# Substitutions in a nanobody against a bacterial nucleotidyl transferase domain protein

The target is a bacterial protein containing a polymerase nucleotidyl transferase domain, and the binder is a 120-residue nanobody. Every structure and effect described here is computed, and none is measured.

Target sequence: MATSSTLDTVQIELPLAAIAALCRKYGVEELAIFGSALRDDFRPSSDVDFLVVFTNDDYGPWMSKLIDLEAELSDLLQRKVDLISKRGVEQSRNWIKRKNILQAAKVIYES

Starting nanobody: EVQLVESGGGLVQAGGSLRLSCAASGFTVSKYAMTWYRQAPGKEREWVAAIFKSGSTLYADSVKGRFTISRDNSKNTVYLQMNSLKPEDTAVYYCNVYLRYGYDPTERYWGQGTQVTVSS

Computed backbone of the complex, before any changes:
């Protein structure tokens, strides 16, 4: 069971039950928050960044799960959401980007 | 001024149905995600259902298949149709919207709630 201490650094109030239901709707295995939402420089206009893993890496036809989940998270949180494939970050040849993102990310949903 | 007014609650026998309404003013319901929450005595408020701008809907596992969220944009009103009610559904039901615009430190708006009581 994830503890509340995992979310203590998150600078935005998250409706975790609704987010979990969205993740189940779209077949998400893991959702993690990263970026400025975890830092002191987070602003009311800041985007919210998430890493996503879909069960069996199934993004749906034409990436439709990614696109639709991103839109619904943005609607739920009333701000721009960038939903990024964790698998894509893990496979990036840019080792600095890979390290910084993956080490900072905080998991908020696991199936 | 943003206002949410819930109605339609009442006393109903287990297995019965109720339809809750959330009349909104000060914003357009079709432009934002609208949600229902409920709170039973001595318990934390729990999320029940959402309807998104797109019209897509989402439900908590405890109500899926029994409750339906909908909206009527001409009346600026969101509904929660509750079927096959159980005593566990007894709670005050609140509608809620998250408006991030403006300088108010609380970005969420709640109605006053409507009581639903399901007798066994």
């Amino acid at each position: 069971m994830a503890t509340s201490s995992t979310l203590d650094t998150v600078q935005i109030e998250l409706p975790l039950a609704a987010i979990a239901a969205l993740c189940r709707k779209y077949g998400v295995e893991e959702l993690a928050i990263f970026g400025s939402a975890l830092r002191d420089d987070f602003r009311p206009s800041s985007d919210v960044d998430f890493l996503v893993v879909f069960t069996n890496d199934d993004y749906g036809p034409w990436m439709s799960k990614l696109i639709d989940l991103e839109a619904e998270l943005s609607d739920l949180l009333q701000r721009k959401v960038d939903l990024i494939s964790k698998r894509g970050v893990e496979q990036s040849r840019n080792w600095i980007k890979r390290k910084n993102i993956l080490q900072a990310a905080k998991v908020i949903y696991e199936s | 001024e943003v206002q949410l007014v819930e109605s339609g609650g009442g006393l109903v026998q287990a297995g019965g149905s109720l339809r809750l309404s959330c009349a909104a003013s000060g914003f357009t319901v079709s432009k934002y995600a609208m949600t229902w929450y409920r709170q039973a005595p001595g318990k934390e408020r729990e999320w029940v259902a959402a309807i998104f701008k797109s019209g897509s809907t989402l439900y908590a596992d405890s109500v899926k298949g029994r409750f339906t969220i909908s909206r009527d944009n001409s009346k600026n009103t969101v509904y929660l149709q509750m079927n096959s009610l159980k005593p566990e559904d007894t709670a005050v039901y609140y509608c809620n919207v998250y408006l991030r615009y403006g300088y108010d430190p609380t970005e969420r708006y709640w109605g006053q709630g409507t009581q639903v009581t399901v007798s066994s």

Residues are numbered sequentially along each chain, with no antibody numbering scheme.

The starting design sits across two target helices and the loops beside them. On one helix, nanobody Trp47 covers Ala17, Ala18 and Ala21, Leu58 lies against Ala21, Leu22 and Lys25, and Asp61 forms a salt bridge with Arg24. Nanobody Phe52 and Ser56 reach both helices, while Ala33 and Lys53 make backbone hydrogen bonds to target Asp75 on the second. In the target's loops, Gln78 meets nanobody Tyr32, Tyr98 and Arg100, and Glu13 pairs with nanobody Arg108.

Each variant is built on, and compared with, the best design so far, called the template.

## CDR2 on the helices and position 106 on the loops

Engineered into the starting design, S56N is predicted to preserve binding. Ser56 in CDR2 hydrogen bonds to target Lys25 and Glu72, whereas asparagine keeps only the bond to Glu72. The link to Lys25 therefore seems dispensable, at least with another small polar residue here. The template keeps serine.

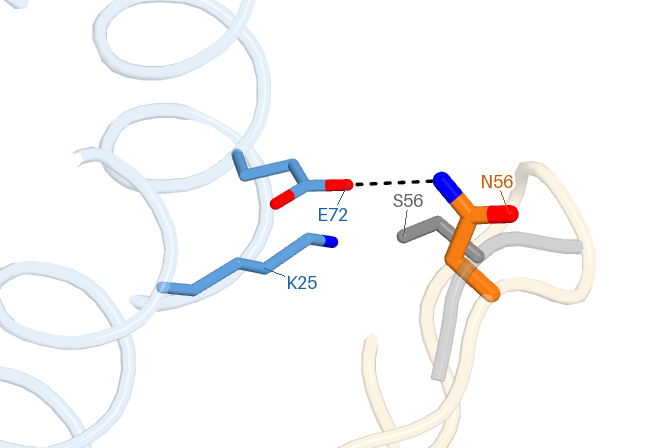
S56N beside target Lys25 and Glu72, with the old side chain in gray, the new one in orange and target residues in blue. Only one of the repeated predictions is pictured each time, with dashes for its possible hydrogen bonds; the text counts only contacts that most of the models share.

With T106P in place, predicted binding rises. Thr106 in CDR3 has no lasting contact with the target, but proline rests against target Gln78 and Arg79. Its ring offers a compact nonpolar surface to the carbon stems of these polar side chains, and it may also steady the loop by restricting the backbone. This variant becomes the template.

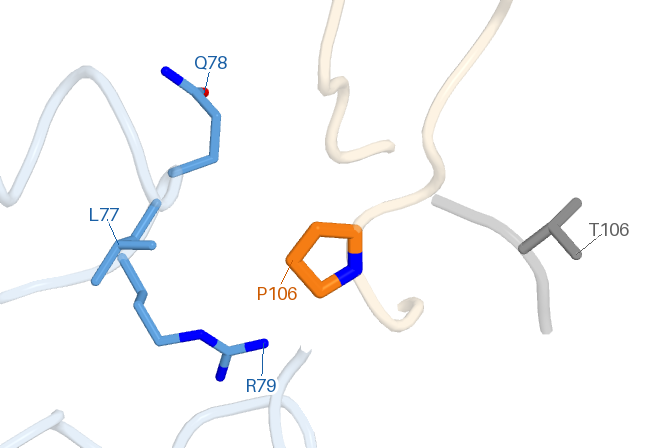
T106P near target Leu77, Gln78 and Arg79, with the old binder laid onto the new pose.

From what the model says, F52Y likely diminishes binding severely. In the template, Phe52 of CDR2 fits among target Leu22, Glu72, Asp75 and Leu76. The tyrosine variant has no reliable pose, so its contacts cannot be read. The only addition is a hydroxyl, which suggests that the site lacks either room or a suitable partner for a polar group. Phe52 stays.

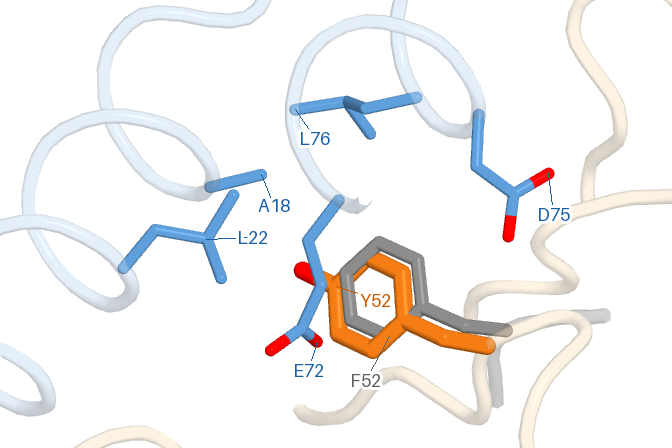
F52Y among target Ala18, Leu22, Glu72, Asp75 and Leu76.

Introduced into the template, P106Y is predicted to loosen binding greatly. Tyrosine gives up proline's contacts with target Gln78 and Arg79 and only grazes Glu13. Nanobody Arg100 also loses its hydrogen bond to the backbone of target Pro44, and leaving the like charge of Arg79 does not appear to compensate. Proline's advantage probably lies in its compact shape or its hold on the loop, which a larger ring does not reproduce. Pro106 is retained.

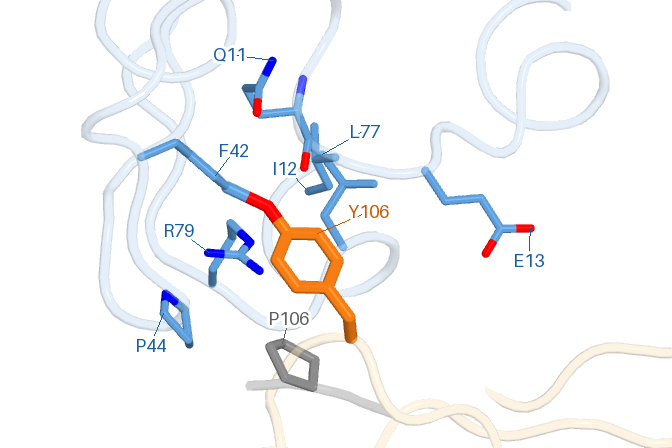
P106Y with target Gln11, Ile12, Glu13, Phe42, Pro44, Leu77 and Arg79.

With K53S in place, computed binding stays about level. Lys53 in CDR2 leans on target Asp75 and hydrogen bonds to it through the backbone. Serine keeps the backbone bond and replaces the packing with a further hydrogen bond to the same aspartate. The shared backbone contact seems to matter more than lysine's charge or length. The template keeps Lys53.

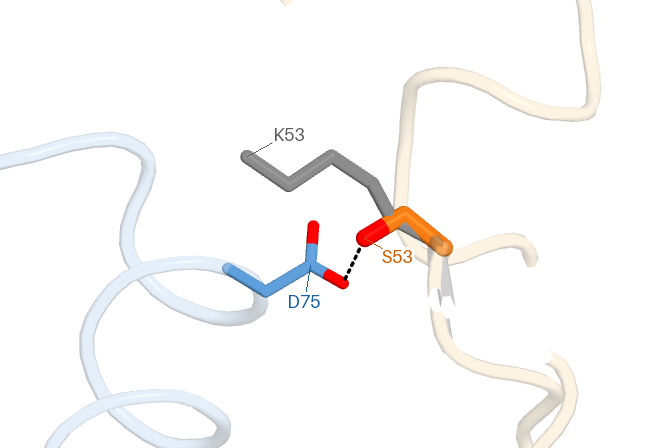
K53S next to target Asp75.

## CDR3 beside target Pro44 and Ser45

According to the model, Y103M+D104R likely enhances binding. Nanobody Tyr103 and Asp104 each only brush target Pro44. After the change, the flexible Met103 settles against target Ser45, while Arg104 remains marginal at Pro44. The new packing may help, as may the switch from negative to positive charge, but neither substitution is tested alone, so the gain belongs to the pair. Both enter the template.

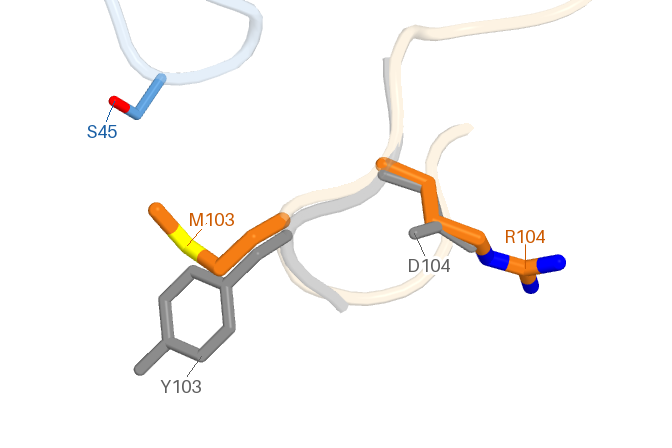
Y103M+D104R near target Ser45.

Engineered into this template, P105Y is predicted to loosen binding. Proline and tyrosine at this CDR3 position both lie against target Pro44, so the contacts do not explain the decline. One possibility is that proline holds the loop in a useful shape that tyrosine leaves less constrained. Pro105 stays.

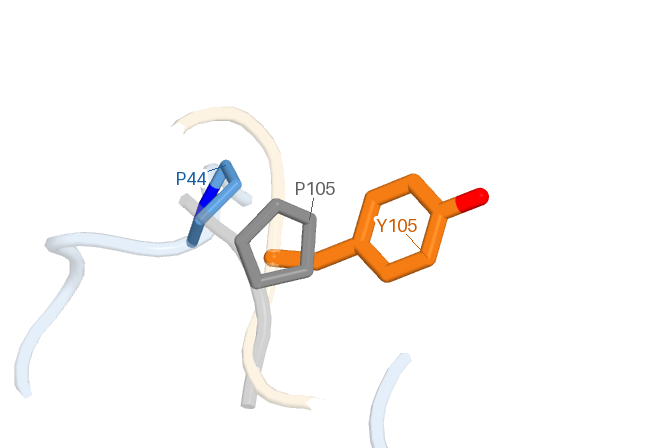
P105Y beside target Pro44.

## The second helix and its adjoining loop

With A33P in place, predicted binding falls sharply. Ala33 in CDR1 sits against target Asp75 and makes a backbone hydrogen bond to it, whereas the proline variant cannot be placed with confidence. Proline has no backbone amide hydrogen to donate and restricts the local conformation, and either property could disrupt such a close approach. Alanine is kept.

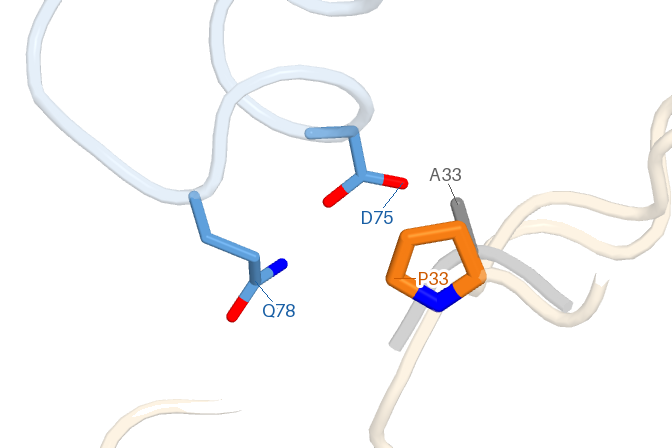
A33P near target Asp75 and Gln78.

The model suggests that Y98D+R104Q diminishes binding. In CDR3, Tyr98 covers target Leu77 and Gln78, but aspartate reaches only Gln78, and Gln104 loses arginine's faint touch on target Pro44. Elsewhere, nanobody Phe52 parts from Leu76, and Arg100 and Pro105 lose their contacts with Pro44. A short acidic side chain may be a poor match near the nonpolar Leu77 and acidic Glu13 of the target, although the cost cannot be divided between the two substitutions. Neither is carried forward.

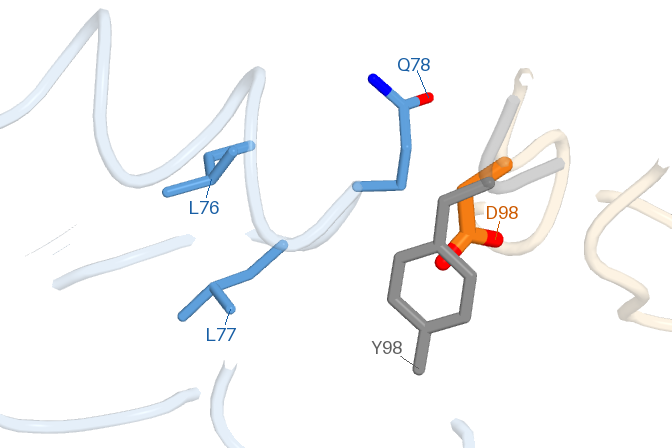
The Y98D substitution of Y98D+R104Q, with target Leu76, Leu77 and Gln78.

Built into the template, Y98W is expected to preserve binding. Tryptophan keeps tyrosine's contact with target Gln78 and trades Leu77 for Glu13, while nanobody Arg100 gains packing against Gln78. There is evidently room for a larger ring in the model, but the rearranged contacts bring no clear benefit. Tyr98 remains in the template.

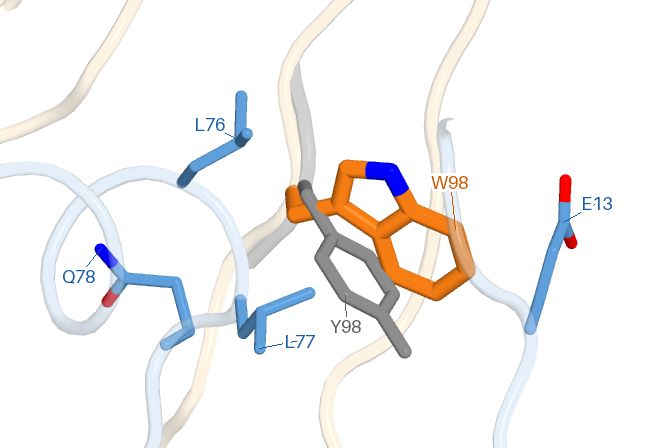
Y98W with target Glu13, Leu76, Leu77 and Gln78.

With F52H in place, computed binding drops steeply. Phenylalanine's seat among target Leu22, Glu72, Asp75 and Leu76 gives way to an uncertain pose. Histidine is aromatic too, but smaller and more polar. Taken with the tyrosine result, this suggests that a ring alone is insufficient and that the two target leucines favor a fully nonpolar one. Phe52 is retained.

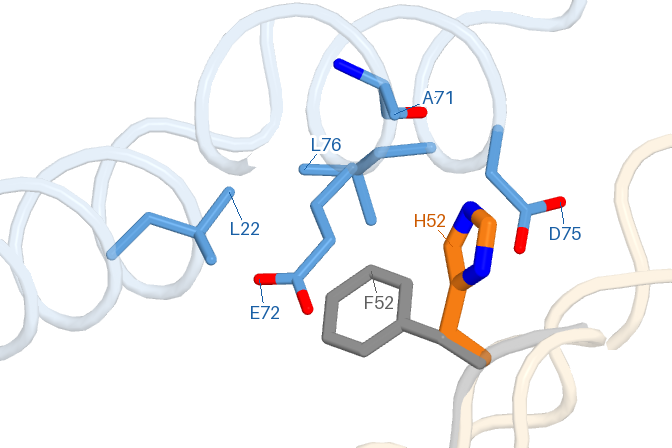
F52H with target Leu22, Ala71, Glu72, Asp75 and Leu76, the variant laid onto the earlier design's pose.

## Target Glu13 and the first helix

From what the model says, R108L likely weakens binding greatly. Arg108 in CDR3 lies along target Glu13 and forms a salt bridge with it, while the shorter, uncharged leucine makes no persistent contact. Nanobody Phe52 also loses target Leu76, and Arg100 loses its hydrogen bonds to the backbone of Pro44 and Gln78. The salt bridge may therefore help position the wider interface. Arginine stays.

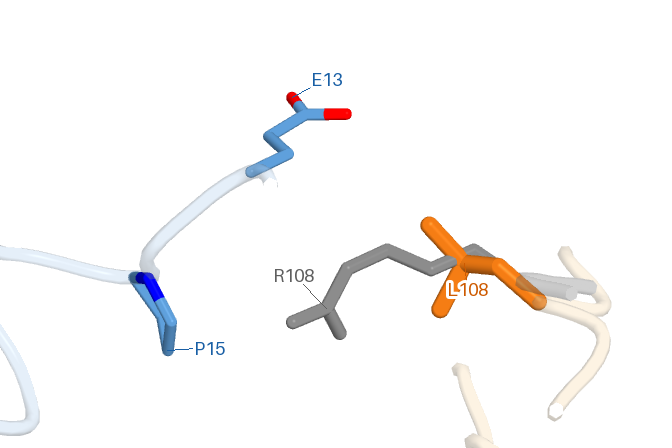
R108L near target Glu13 and Pro15.

Engineered into the template, R108K is predicted to leave binding about the same. Lysine lacks arginine's packing against target Glu13 but keeps the salt bridge. This points to a positive charge with enough reach as the useful feature, whichever basic group carries it. With no gain, the template keeps Arg108.

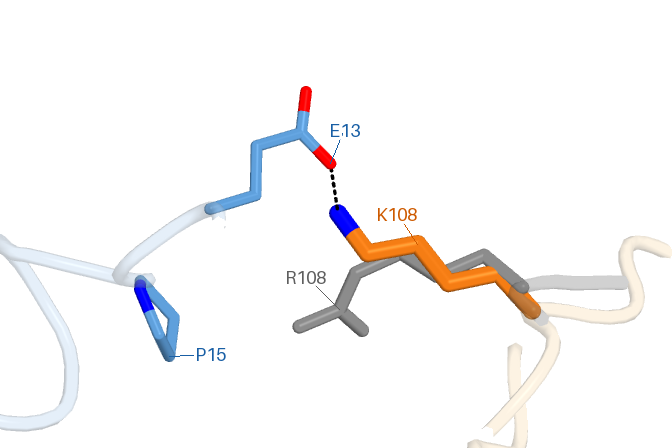
R108K near target Glu13 and Pro15.

With L58E in place, predicted binding falls by a wide margin. Leu58 in CDR2 covers target Ala21, Leu22 and Lys25 on the first helix, and the model finds no convincing pose for the glutamate variant. Although Lys25 could in principle pair with an acid, the patch is largely nonpolar. Burying a carboxylate there probably costs more than such a pairing could return. Leu58 is kept.

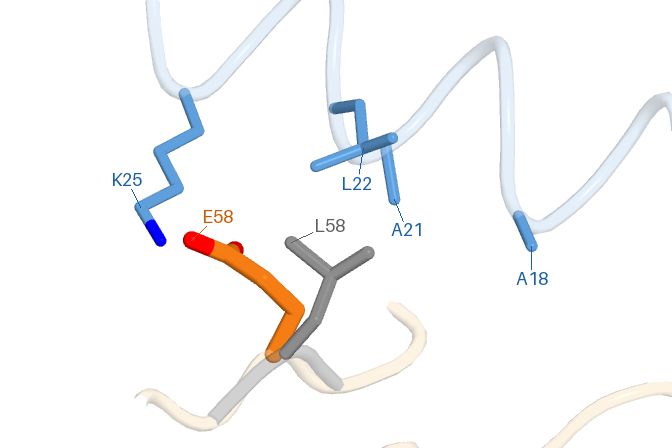
L58E with target Ala18, Ala21, Leu22 and Lys25, the variant laid onto the earlier design's pose.

By the model's account, R108M likely diminishes binding severely. Methionine is long and flexible like arginine, yet it holds no steady contact in place of the salt bridge to target Glu13. Both neutral replacements are predicted to cost a great deal while lysine is tolerated, which strengthens the inference that charge is what counts. Arg108 stays.

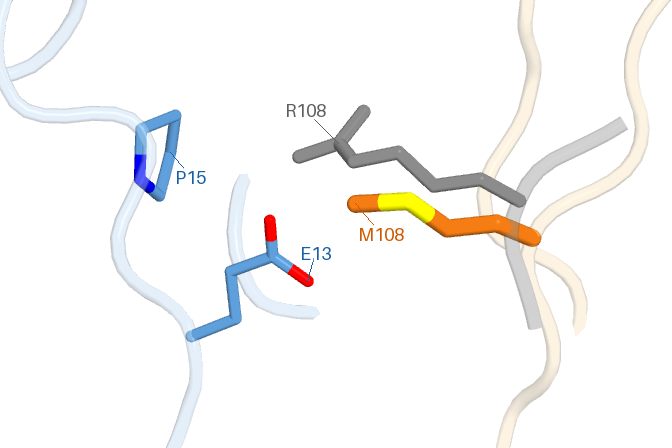
R108M near target Glu13 and Pro15.

## Around target Asp75 and Gln78

Introduced into the template, A33L is predicted to loosen binding. Leucine reaches target Leu76 but forfeits alanine's packing and backbone hydrogen bond at Asp75. Nanobody Lys53 gains a salt bridge to Asp75, while Tyr32 loses target Gln78 and Phe52 loses Leu76. The extra bulk seems to displace its neighbors. Together with the proline result, this favors a small residue that leaves the backbone free to bond, and Ala33 is retained.

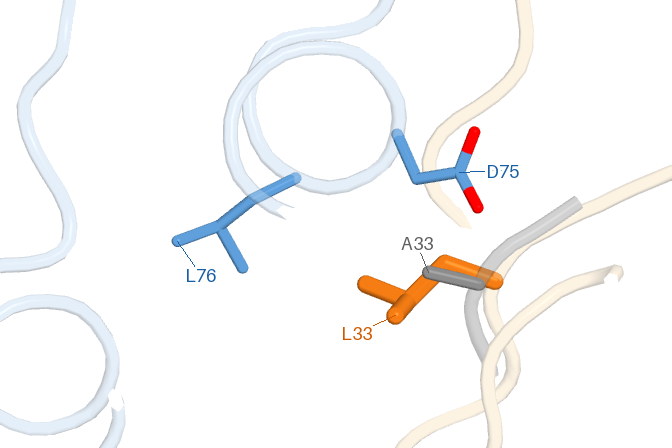
A33L beside target Asp75 and Leu76.

With F52E in place, computed binding falls drastically. The variant again has no trustworthy pose to compare with phenylalanine's fit. Glutamate would remove the nonpolar surface facing target Leu22 and Leu76 and bring a negative charge close to Glu72 and Asp75. All three replacements at this position add polarity, which may be their common liability. Phenylalanine stays.

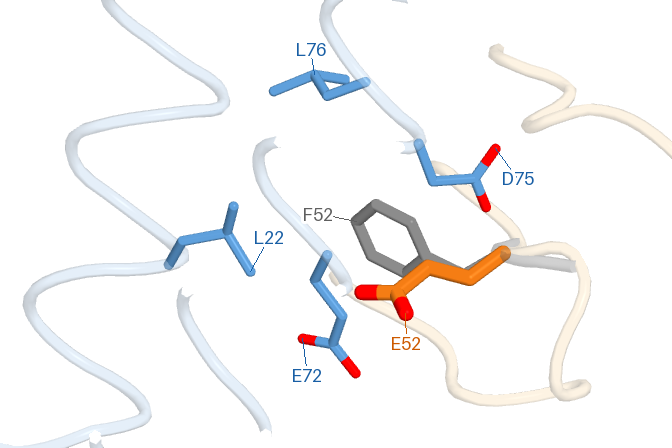
F52E with target Leu22, Glu72, Asp75 and Leu76, the variant laid onto the earlier design's pose.

The model indicates that Y98K likely enhances binding. Lysine keeps tyrosine's contacts with target Leu77 and Gln78 and adds a salt bridge to Glu13, although nanobody Lys53 no longer packs against Asp75. Lysine's carbon chain appears to stand in for the ring while its amine reaches the acid. Tryptophan also touches Glu13 without a predicted gain, so the charge pairing is the likelier source of the benefit. This variant becomes the template.

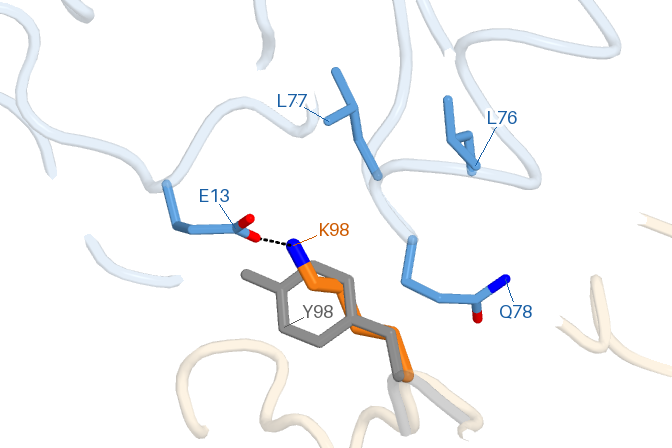
Y98K with target Glu13, Leu76, Leu77 and Gln78.

Engineered into the new template, R100Y is predicted to loosen binding. Arg100 in CDR3 hydrogen bonds to the backbone of target Pro44 and Gln78, despite lying near the positive Arg79. Tyrosine removes that like-charge pairing but only skims Pro44, Ser45 and Gln78. Arginine's ability to donate hydrogen bonds to both loops apparently outweighs the repulsion. Arg100 is kept.

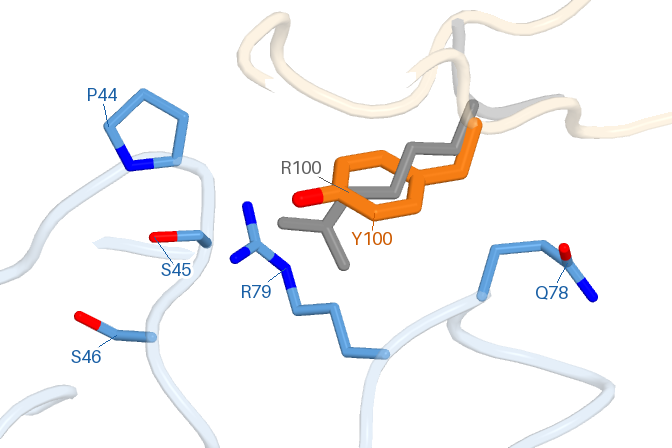
R100Y with target Pro44, Ser45, Ser46, Gln78 and Arg79.

## What the target wants from a binder

The best design carries Y98K+Y103M+D104R+T106P, all in CDR3. It is predicted to bind far better than the starting design, and its interface is modelled with confidence.

Final nanobody: EVQLVESGGGLVQAGGSLRLSCAASGFTVSKYAMTWYRQAPGKEREWVAAIFKSGSTLYADSVKGRFTISRDNSKNTVYLQMNSLKPEDTAVYYCNVKLRYGMRPPERYWGQGTQVTVSS

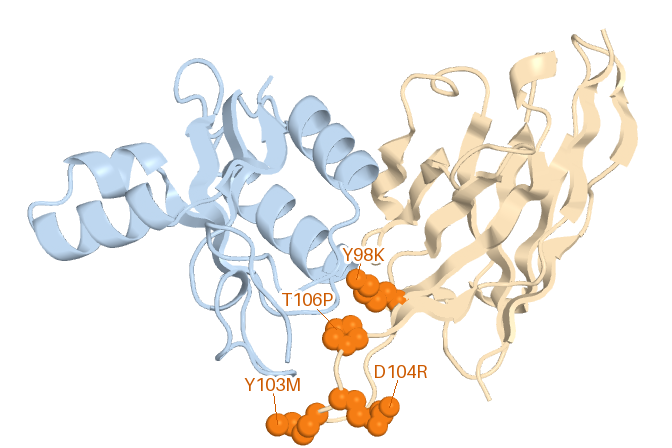
The whole final complex, with the target in pale blue, the binder in pale orange and the side chains that differ from the start as orange spheres.

On the helices, the predictions favor nonpolar packing: nanobody Phe52 against target Leu22 and Leu76, and Leu58 over Ala21 and Leu22. They also favor a small Ala33 whose backbone can approach target Asp75. Nanobody positions 53 and 56 are more forgiving, accepting serine and asparagine respectively. The framework contacts of Trp47 and Asp61 persist but are untested.

On the loops, the predictions favor long, positive side chains. Target Glu13 pairs with nanobody Lys98 and with arginine or lysine at 108, while Arg100 links the backbone of target Pro44 and Gln78. Proline is preferred at nanobody positions 105 and 106, against target Pro44 and the Gln78–Arg79 stretch respectively. Met103 and Arg104 are supported only as a pair, and neither is among the final model's main contacts.

The predictions argue against added polarity at nanobody position 52, an acid at 58, proline or bulk at 33, a neutral residue at 108, and tyrosine at 100, 105 or 106.